Nanobody mutants against an L7Ae-like ribosomal protein

A phenylalanine on a β-strand, in the company of leucine, valine and isoleucine side chains, is the landmark of the site examined here. The target is the 50S ribosomal protein L7Ae-like protein of a Clostridia bacterium, and the binder is a 116-residue nanobody. All structures and binding outcomes below are computer predictions, not measurements.

Target sequence: MLMHRLKDAEEKVVGYKQALKAIERGRAQLVFLADNAPENLRVSILEMCQNRGVAIVEVASMTDLGKACGIQVDASVAAILNPHHHNS

Starting nanobody: EVQLVESGGGLVQAGGSLRLFCAASGFTVSNNIMAWLRQAPGKRREWVALILQDGSTLYADSVKDRFTISRDNAKNTVSLQMNSLKPEDTAIYFCARLGSALDDLWGQGTQVTVSS

Numbering is sequential along each chain and follows no antibody scheme. At the outset, the nanobody's CDR2 residues L50 and L58 rest on that phenylalanine, target F32, while its W47, L50 and L98 lie against target V57. The backbone of CDR3 residue G99 hydrogen-bonds to that of target I56, and framework residues R44 and D61 form salt bridges with target D35 and K67. Every mutation is in the nanobody, and each mutant is compared with the parent, meaning the best design up to that point.

1. D54L, in CDR2, gives a large predicted loss. The aspartate sits near target E10, a like charge, so removing it might be expected to help. Yet the leucine mutant cannot be placed on the target with confidence, and the contacts do not explain why.

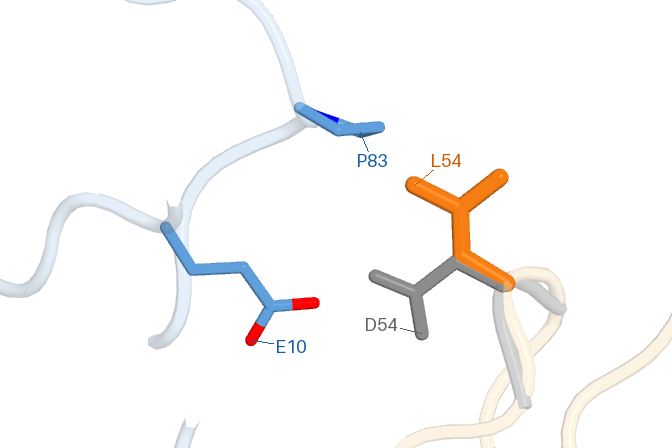
D54L on the parent's pose near target E10 and P83, with the old side chain gray, the new one orange and target residues blue, as in all close-ups. In every panel, a dashed line is a polar contact in that particular model; the text goes by what most predictions agree on, which may be fewer bonds.

2. D103N, in CDR3, sends computed binding sharply up. Neither aspartate nor asparagine holds a steady contact with the target, but the pose shifts and nanobody L58 leaves target L6 and F32. The effect of removing the charge is presumably indirect, perhaps through the shape of the loop. This mutant becomes the parent.

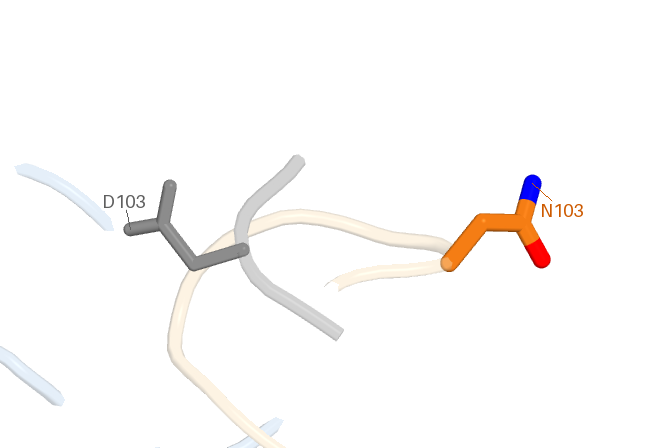
D103N, with the old binder laid onto the new pose and no target residue near enough to draw.

3. With L58V, in CDR2, the modelled interaction gets much weaker. In the shifted pose the leucine lies against target R5 and I80, whereas valine only grazes F32 and I80. Nanobody R44 also loses its packing on target D35. The shorter side chain probably lacks the reach to fill this space.

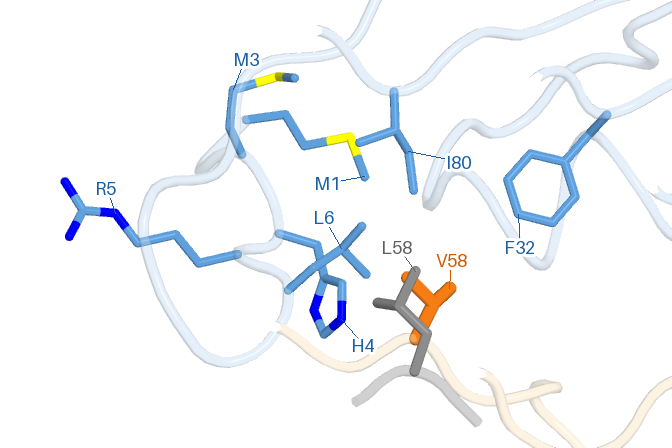
L58V among target residues including R5, L6, F32 and I80.

4. L50R, in CDR2, produces a large predicted loss. The leucine rests on target F32, and with arginine no reliable pose emerges. A long, charged side chain is probably hard to bury against this nonpolar part of the sheet.

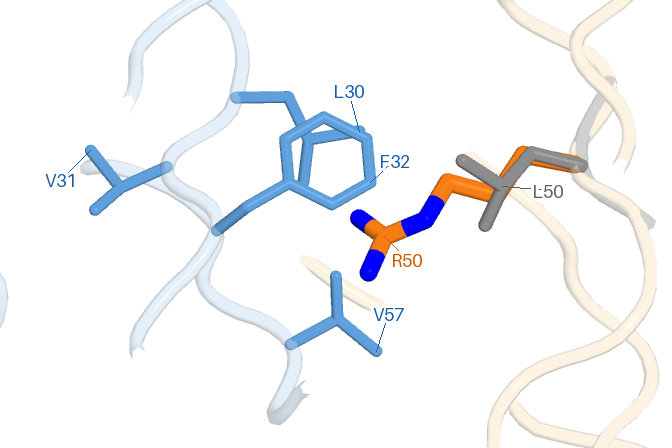
L50R on the parent's pose, beside target L30, V31, F32 and V57.

5. Computed binding goes down with S100N, in CDR3. The serine fits against target G53, in a loop, while asparagine leans on the helix residue Q50 instead. A glycine allows a close approach, which may suit the smaller serine better.

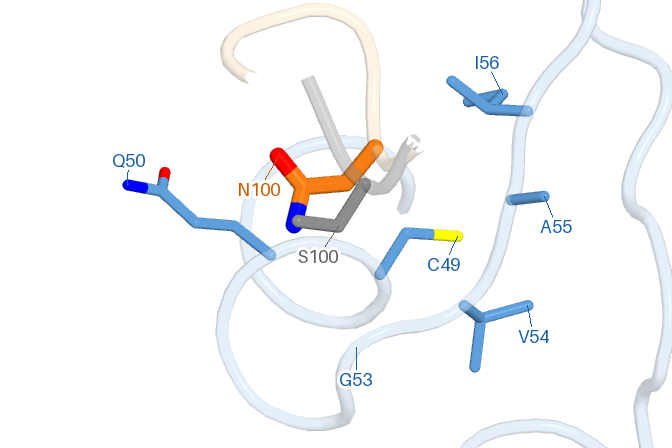
S100N with target Q50, G53 and neighbouring residues.

6. L58T and S100D together make the modelled interaction far weaker. The parent's contacts, from L58 to target R5 and I80 and from S100 to target G53, give way to an uncertain pose. Threonine is short like the valine of mutant 3, and aspartate resembles the asparagine of mutant 5 in size, so either could be responsible.

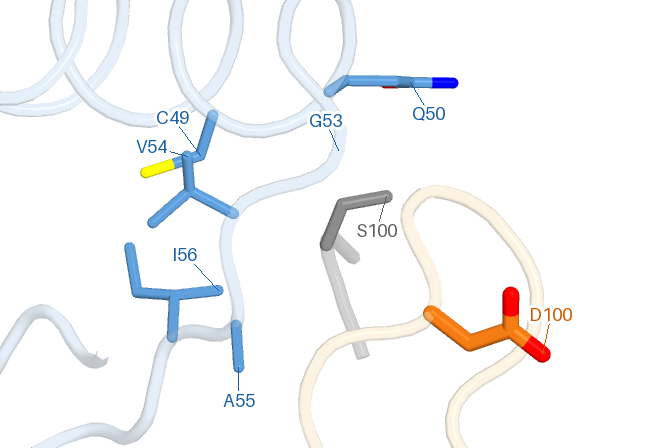
S100D on the parent's pose, near target Q50, G53 and I56.

7. L50I yields a predicted gain. Isoleucine keeps the leucine's contact with target F32 and adds one with L30, while nanobody L58 returns to F32. The side chain is equally large and nonpolar but branches closer to the backbone, a shape that seems to fit the sheet better. L50I joins D103N in the parent.

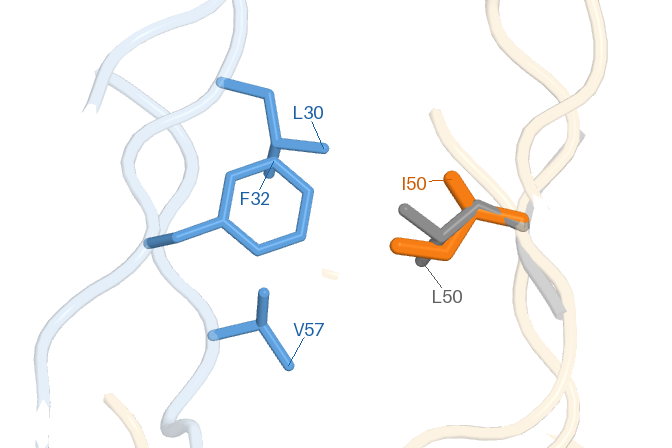
L50I beside target L30, F32 and V57.

8. With T57L and Y59K, both in CDR2, computed binding goes up. The threonine only brushes target H4, whereas leucine lies against M1 and M3 and makes a backbone hydrogen bond with H4. Lysine retains the tyrosine's M3 contact and backbone bond to H4, and also packs along H4 and R5. Nanobody framework residues T68 and I69 now meet target M3, although L58 leaves target F32 and K64 moves away from the like-charged target R5. A closer hold on the target's N-terminal segment is the likely cause, but the credit cannot be divided between the mutations. Both are carried forward.

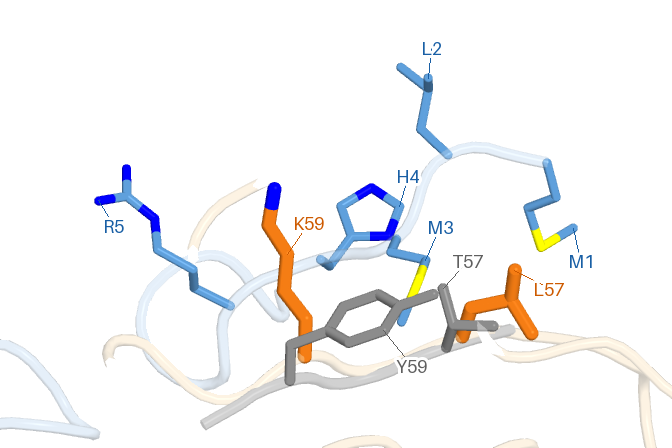
T57L and Y59K alongside target M1, L2, M3, H4 and R5.

9. L52P in CDR2, combined with L102A in CDR3, gives a large predicted loss. L52 makes only glancing contact with target Q29, L30 and I80, but L102 lies between the helix residue L46 and the strand residues I56, V57 and E58. The mutant has no dependable pose. Proline may distort CDR2, and alanine removes most of a well-packed side chain; their effects are not separated.

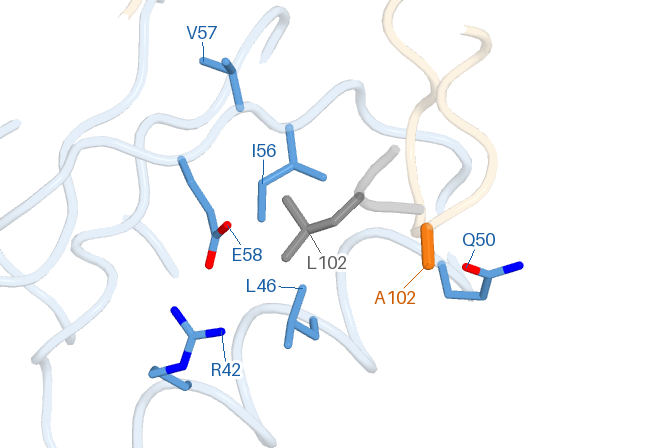
L102A on the parent's pose, near target L46, I56, V57 and E58.

10. The modelled interaction gets much weaker with L52W. Locally the tryptophan does more than leucine, pressing on target Q29, L30 and I80 and hydrogen-bonding to Q29, and nanobody L58 gains target R5 and F32. However, nanobody L57 and K59 both lose target M3, and the backbone bond from L57 to target H4 disappears. The bulky ring may lever CDR2 away from the N-terminal segment, at a cost that the new contacts do not repay.

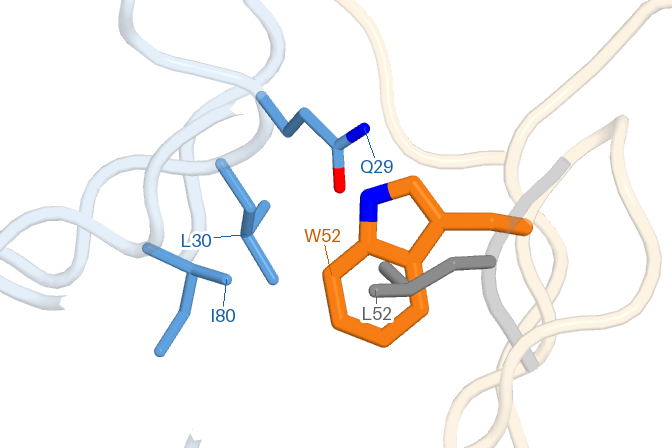
L52W with target Q29, L30 and I80.

11. L102E lowers computed binding. Glutamate gives up the leucine's packing on target L46, I56, V57 and E58 and merely skims Q50. Elsewhere, nanobody W47 gains target V57 and nanobody L58 loses target H4. A carboxylate is probably ill suited to a largely nonpolar patch bordered by the acidic E58.

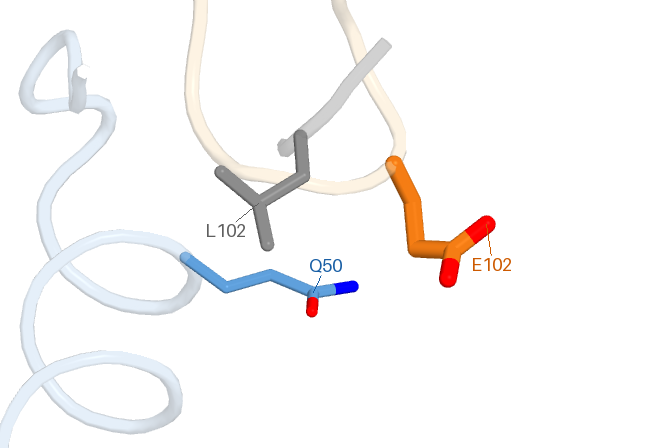
L102E near target Q50, with the old binder laid onto the new pose.

12. Pairing L57N with L102A brings a large predicted loss. Asparagine holds none of the leucine's contacts with target M1, M3 and H4, and alanine is left with a faint touch on target Q50. Nanobody K59, T68 and L98 also shed contacts, while W47, L58 and S100 gain some. Nonpolar packing is removed in both CDR2 and CDR3, and either loss could contribute.

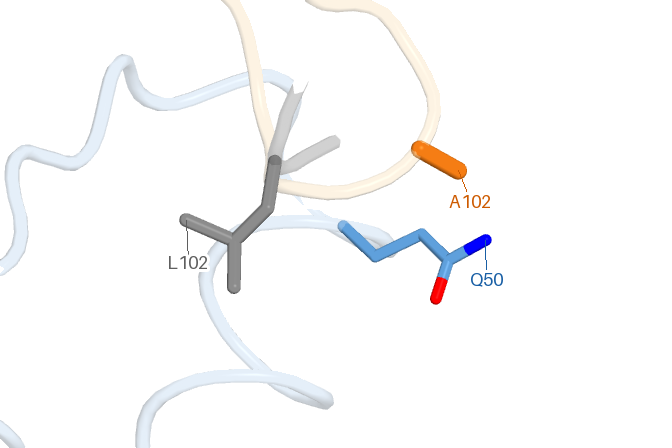
L102A near target Q50, with the old binder laid onto the new pose.

13. L52M leaves computed binding essentially unchanged. Methionine settles against target Q29 and L30, which leucine only grazes. A flexible nonpolar side chain of similar size appears to be tolerated where tryptophan is not, but the closer contact brings no evident benefit. The parent keeps L52.

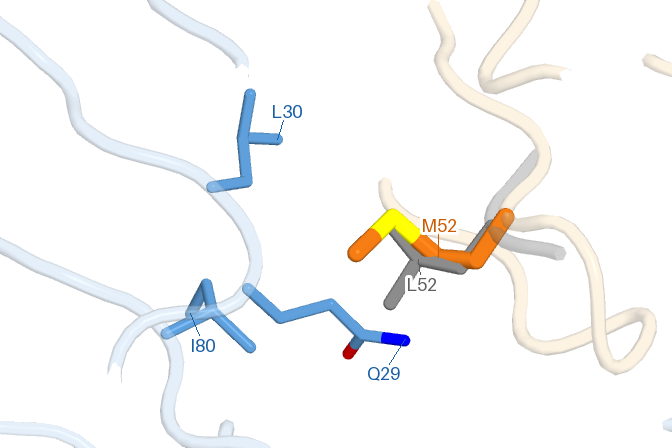
L52M with target Q29, L30 and I80.

14. With L98W, in CDR3, computed binding falls steeply. The leucine rests on target V57, and the tryptophan mutant finds no convincing pose. Position 98 adjoins nanobody G99, whose backbone pairs with target I56, so there may be too little room for a large ring.

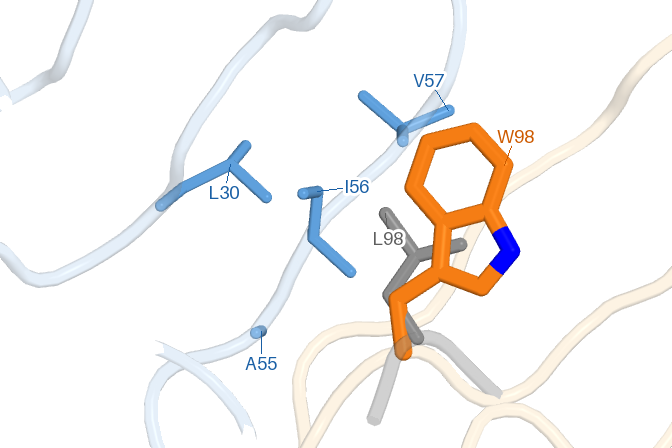
L98W on the parent's pose, near target L30, A55, I56 and V57.

15. L58N makes the modelled interaction far weaker. In the current parent the leucine lies against target H4, while asparagine makes only marginal contact with I80. The flanking nanobody residues L57 and K59 both lose their backbone bonds to target H4, and L57 loses target M3. This suggests that L58 helps hold its neighbours in register with the N-terminal segment.

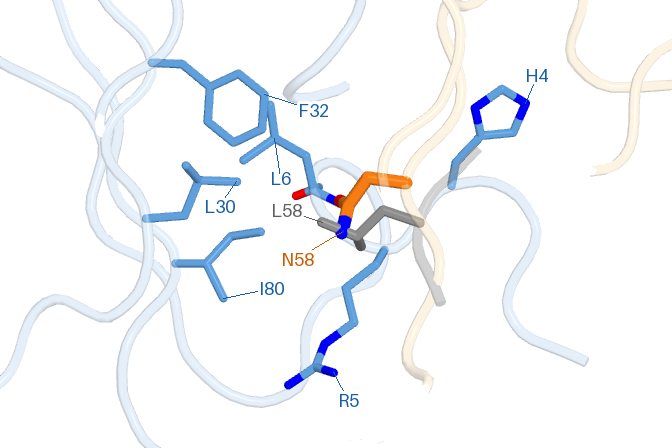
L58N among target residues including H4, R5, F32 and I80.

16. L57Y with L58E results in a large predicted loss. Tyrosine touches target L2 in place of M1, M3 and H4. Glutamate is well engaged, lying along target H4, R5, L6 and I80 and hydrogen-bonding to the backbone of R5 and L6, and nanobody I33, W47 and I50 gain contacts on the sheet. But nanobody K59 loses target M3 and H4, including its backbone bond. As in mutants 10 and 15, disturbed pairing with H4 may be the cost, though neither mutation is isolated.

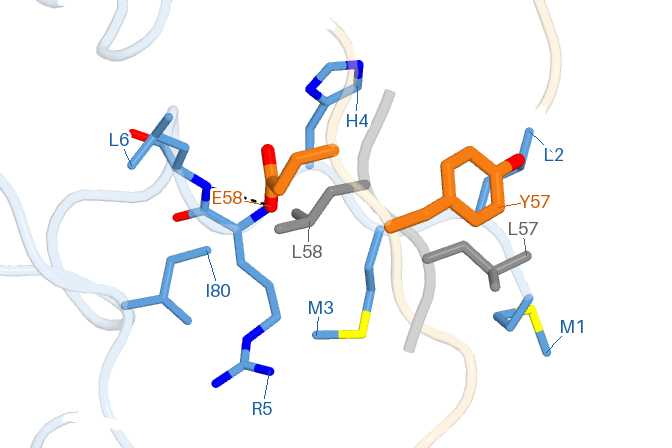
L57Y and L58E with target M1 through L6 and I80.

17. Computed binding drops sharply with L57M and L98D. The parent's leucines engage the target's N-terminal segment and V57, respectively, and the mutant cannot be positioned reliably. Methionine is a mild substitution, so a charge next to target V57 is the likelier problem, but the pair does not establish this.

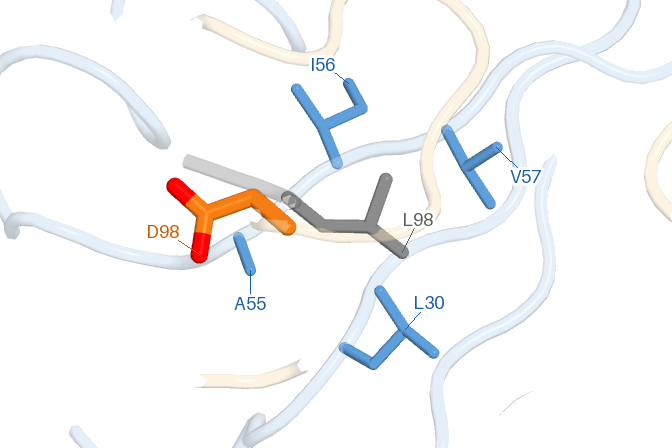
L98D on the parent's pose, near target L30, A55, I56 and V57.

18. L52N and K59S together give a much weaker modelled interaction. No trustworthy pose is obtained. Asparagine puts a polar group where L52 skirts target Q29, L30 and I80, and serine lacks the long chain that K59 lays along target M3, H4 and R5. Either change may matter.

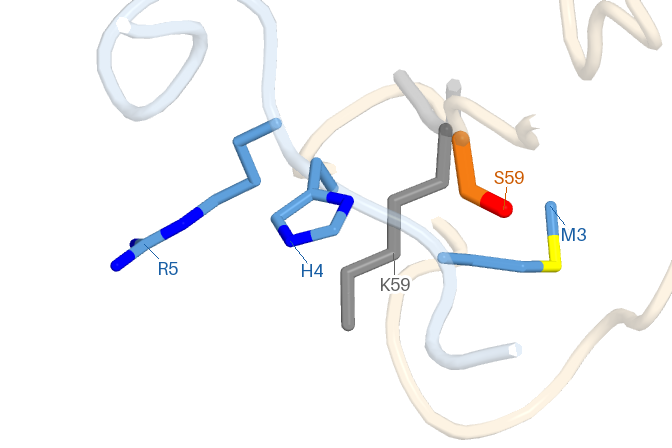
K59S on the parent's pose, beside target M3, H4 and R5.

19. I33L in CDR1, with L98F, causes a large predicted loss. Position 33 trades target Q29 for L30, and phenylalanine keeps the leucine's contact with target V57. Nanobody W47 and L58 gain contacts on the sheet, but L102 comes away from target I56, V57 and E58. Crowding of CDR3 by the ring would agree with mutant 14, although I33L may also contribute.

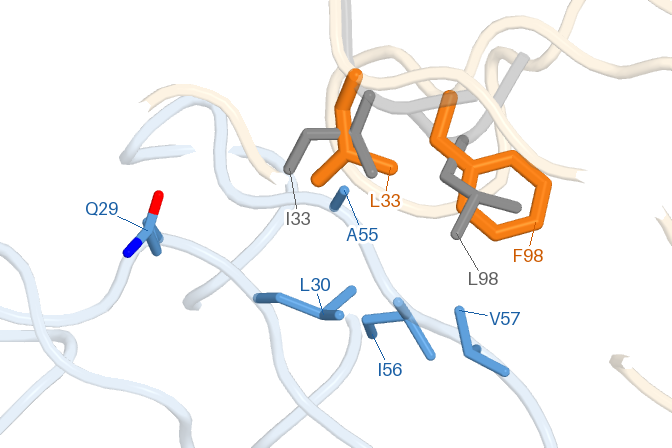
I33L and L98F with target Q29, L30, A55, I56 and V57.

The best design overall is mutant 8, which carries L50I, T57L, Y59K and D103N. Its interface is modelled with confidence, and it shows a large predicted gain over the starting nanobody.

Final nanobody: EVQLVESGGGLVQAGGSLRLFCAASGFTVSNNIMAWLRQAPGKRREWVAIILQDGSLLKADSVKDRFTISRDNAKNTVSLQMNSLKPEDTAIYFCARLGSALNDLWGQGTQVTVSS

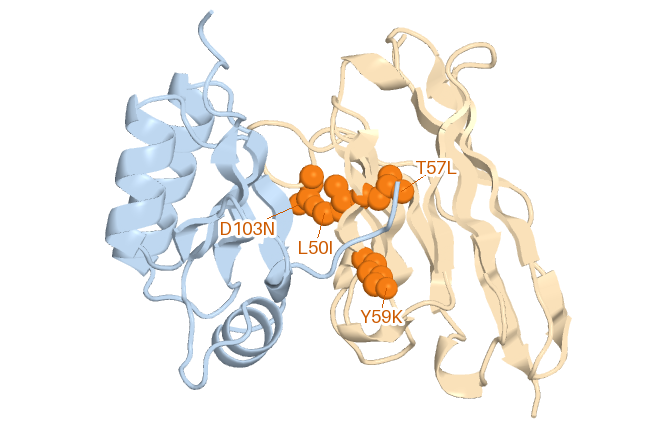
The final complex, with the target pale blue, the nanobody pale orange and the side chains that differ from the start as orange spheres.

For this target, the predictions favor a binder that covers the nonpolar sheet while pairing its backbone with target H4 and I56. Over the sheet, nanobody W47 and I50 meet target F32, with isoleucine preferred to leucine at 50. Along the N-terminal segment, the favored run is nanobody L57, L58 and K59, whose long aliphatic portions lie against target M1, M3, H4 and R5, supported by T68 and I69. In CDR3, the predictions favor leucine at 98 on target V57, the small G99 and S100 beside target I56 and G53, and leucine at 102 reaching target L46 and the adjacent strand. Neutral asparagine is preferred to aspartate at 103 despite having no steady contact. Nanobody R44 retains its salt bridge with target D35, though it is never varied.

The predictions disfavor arginine at nanobody position 50, glutamate at 102, shorter or polar side chains at 58, tryptophan at 52 or 98, and leucine in place of D54. Added local contacts are a poor guide on their own: the mutants that gain them while losing backbone pairing with target H4, or the packing of nanobody L102, all have weaker computed binding.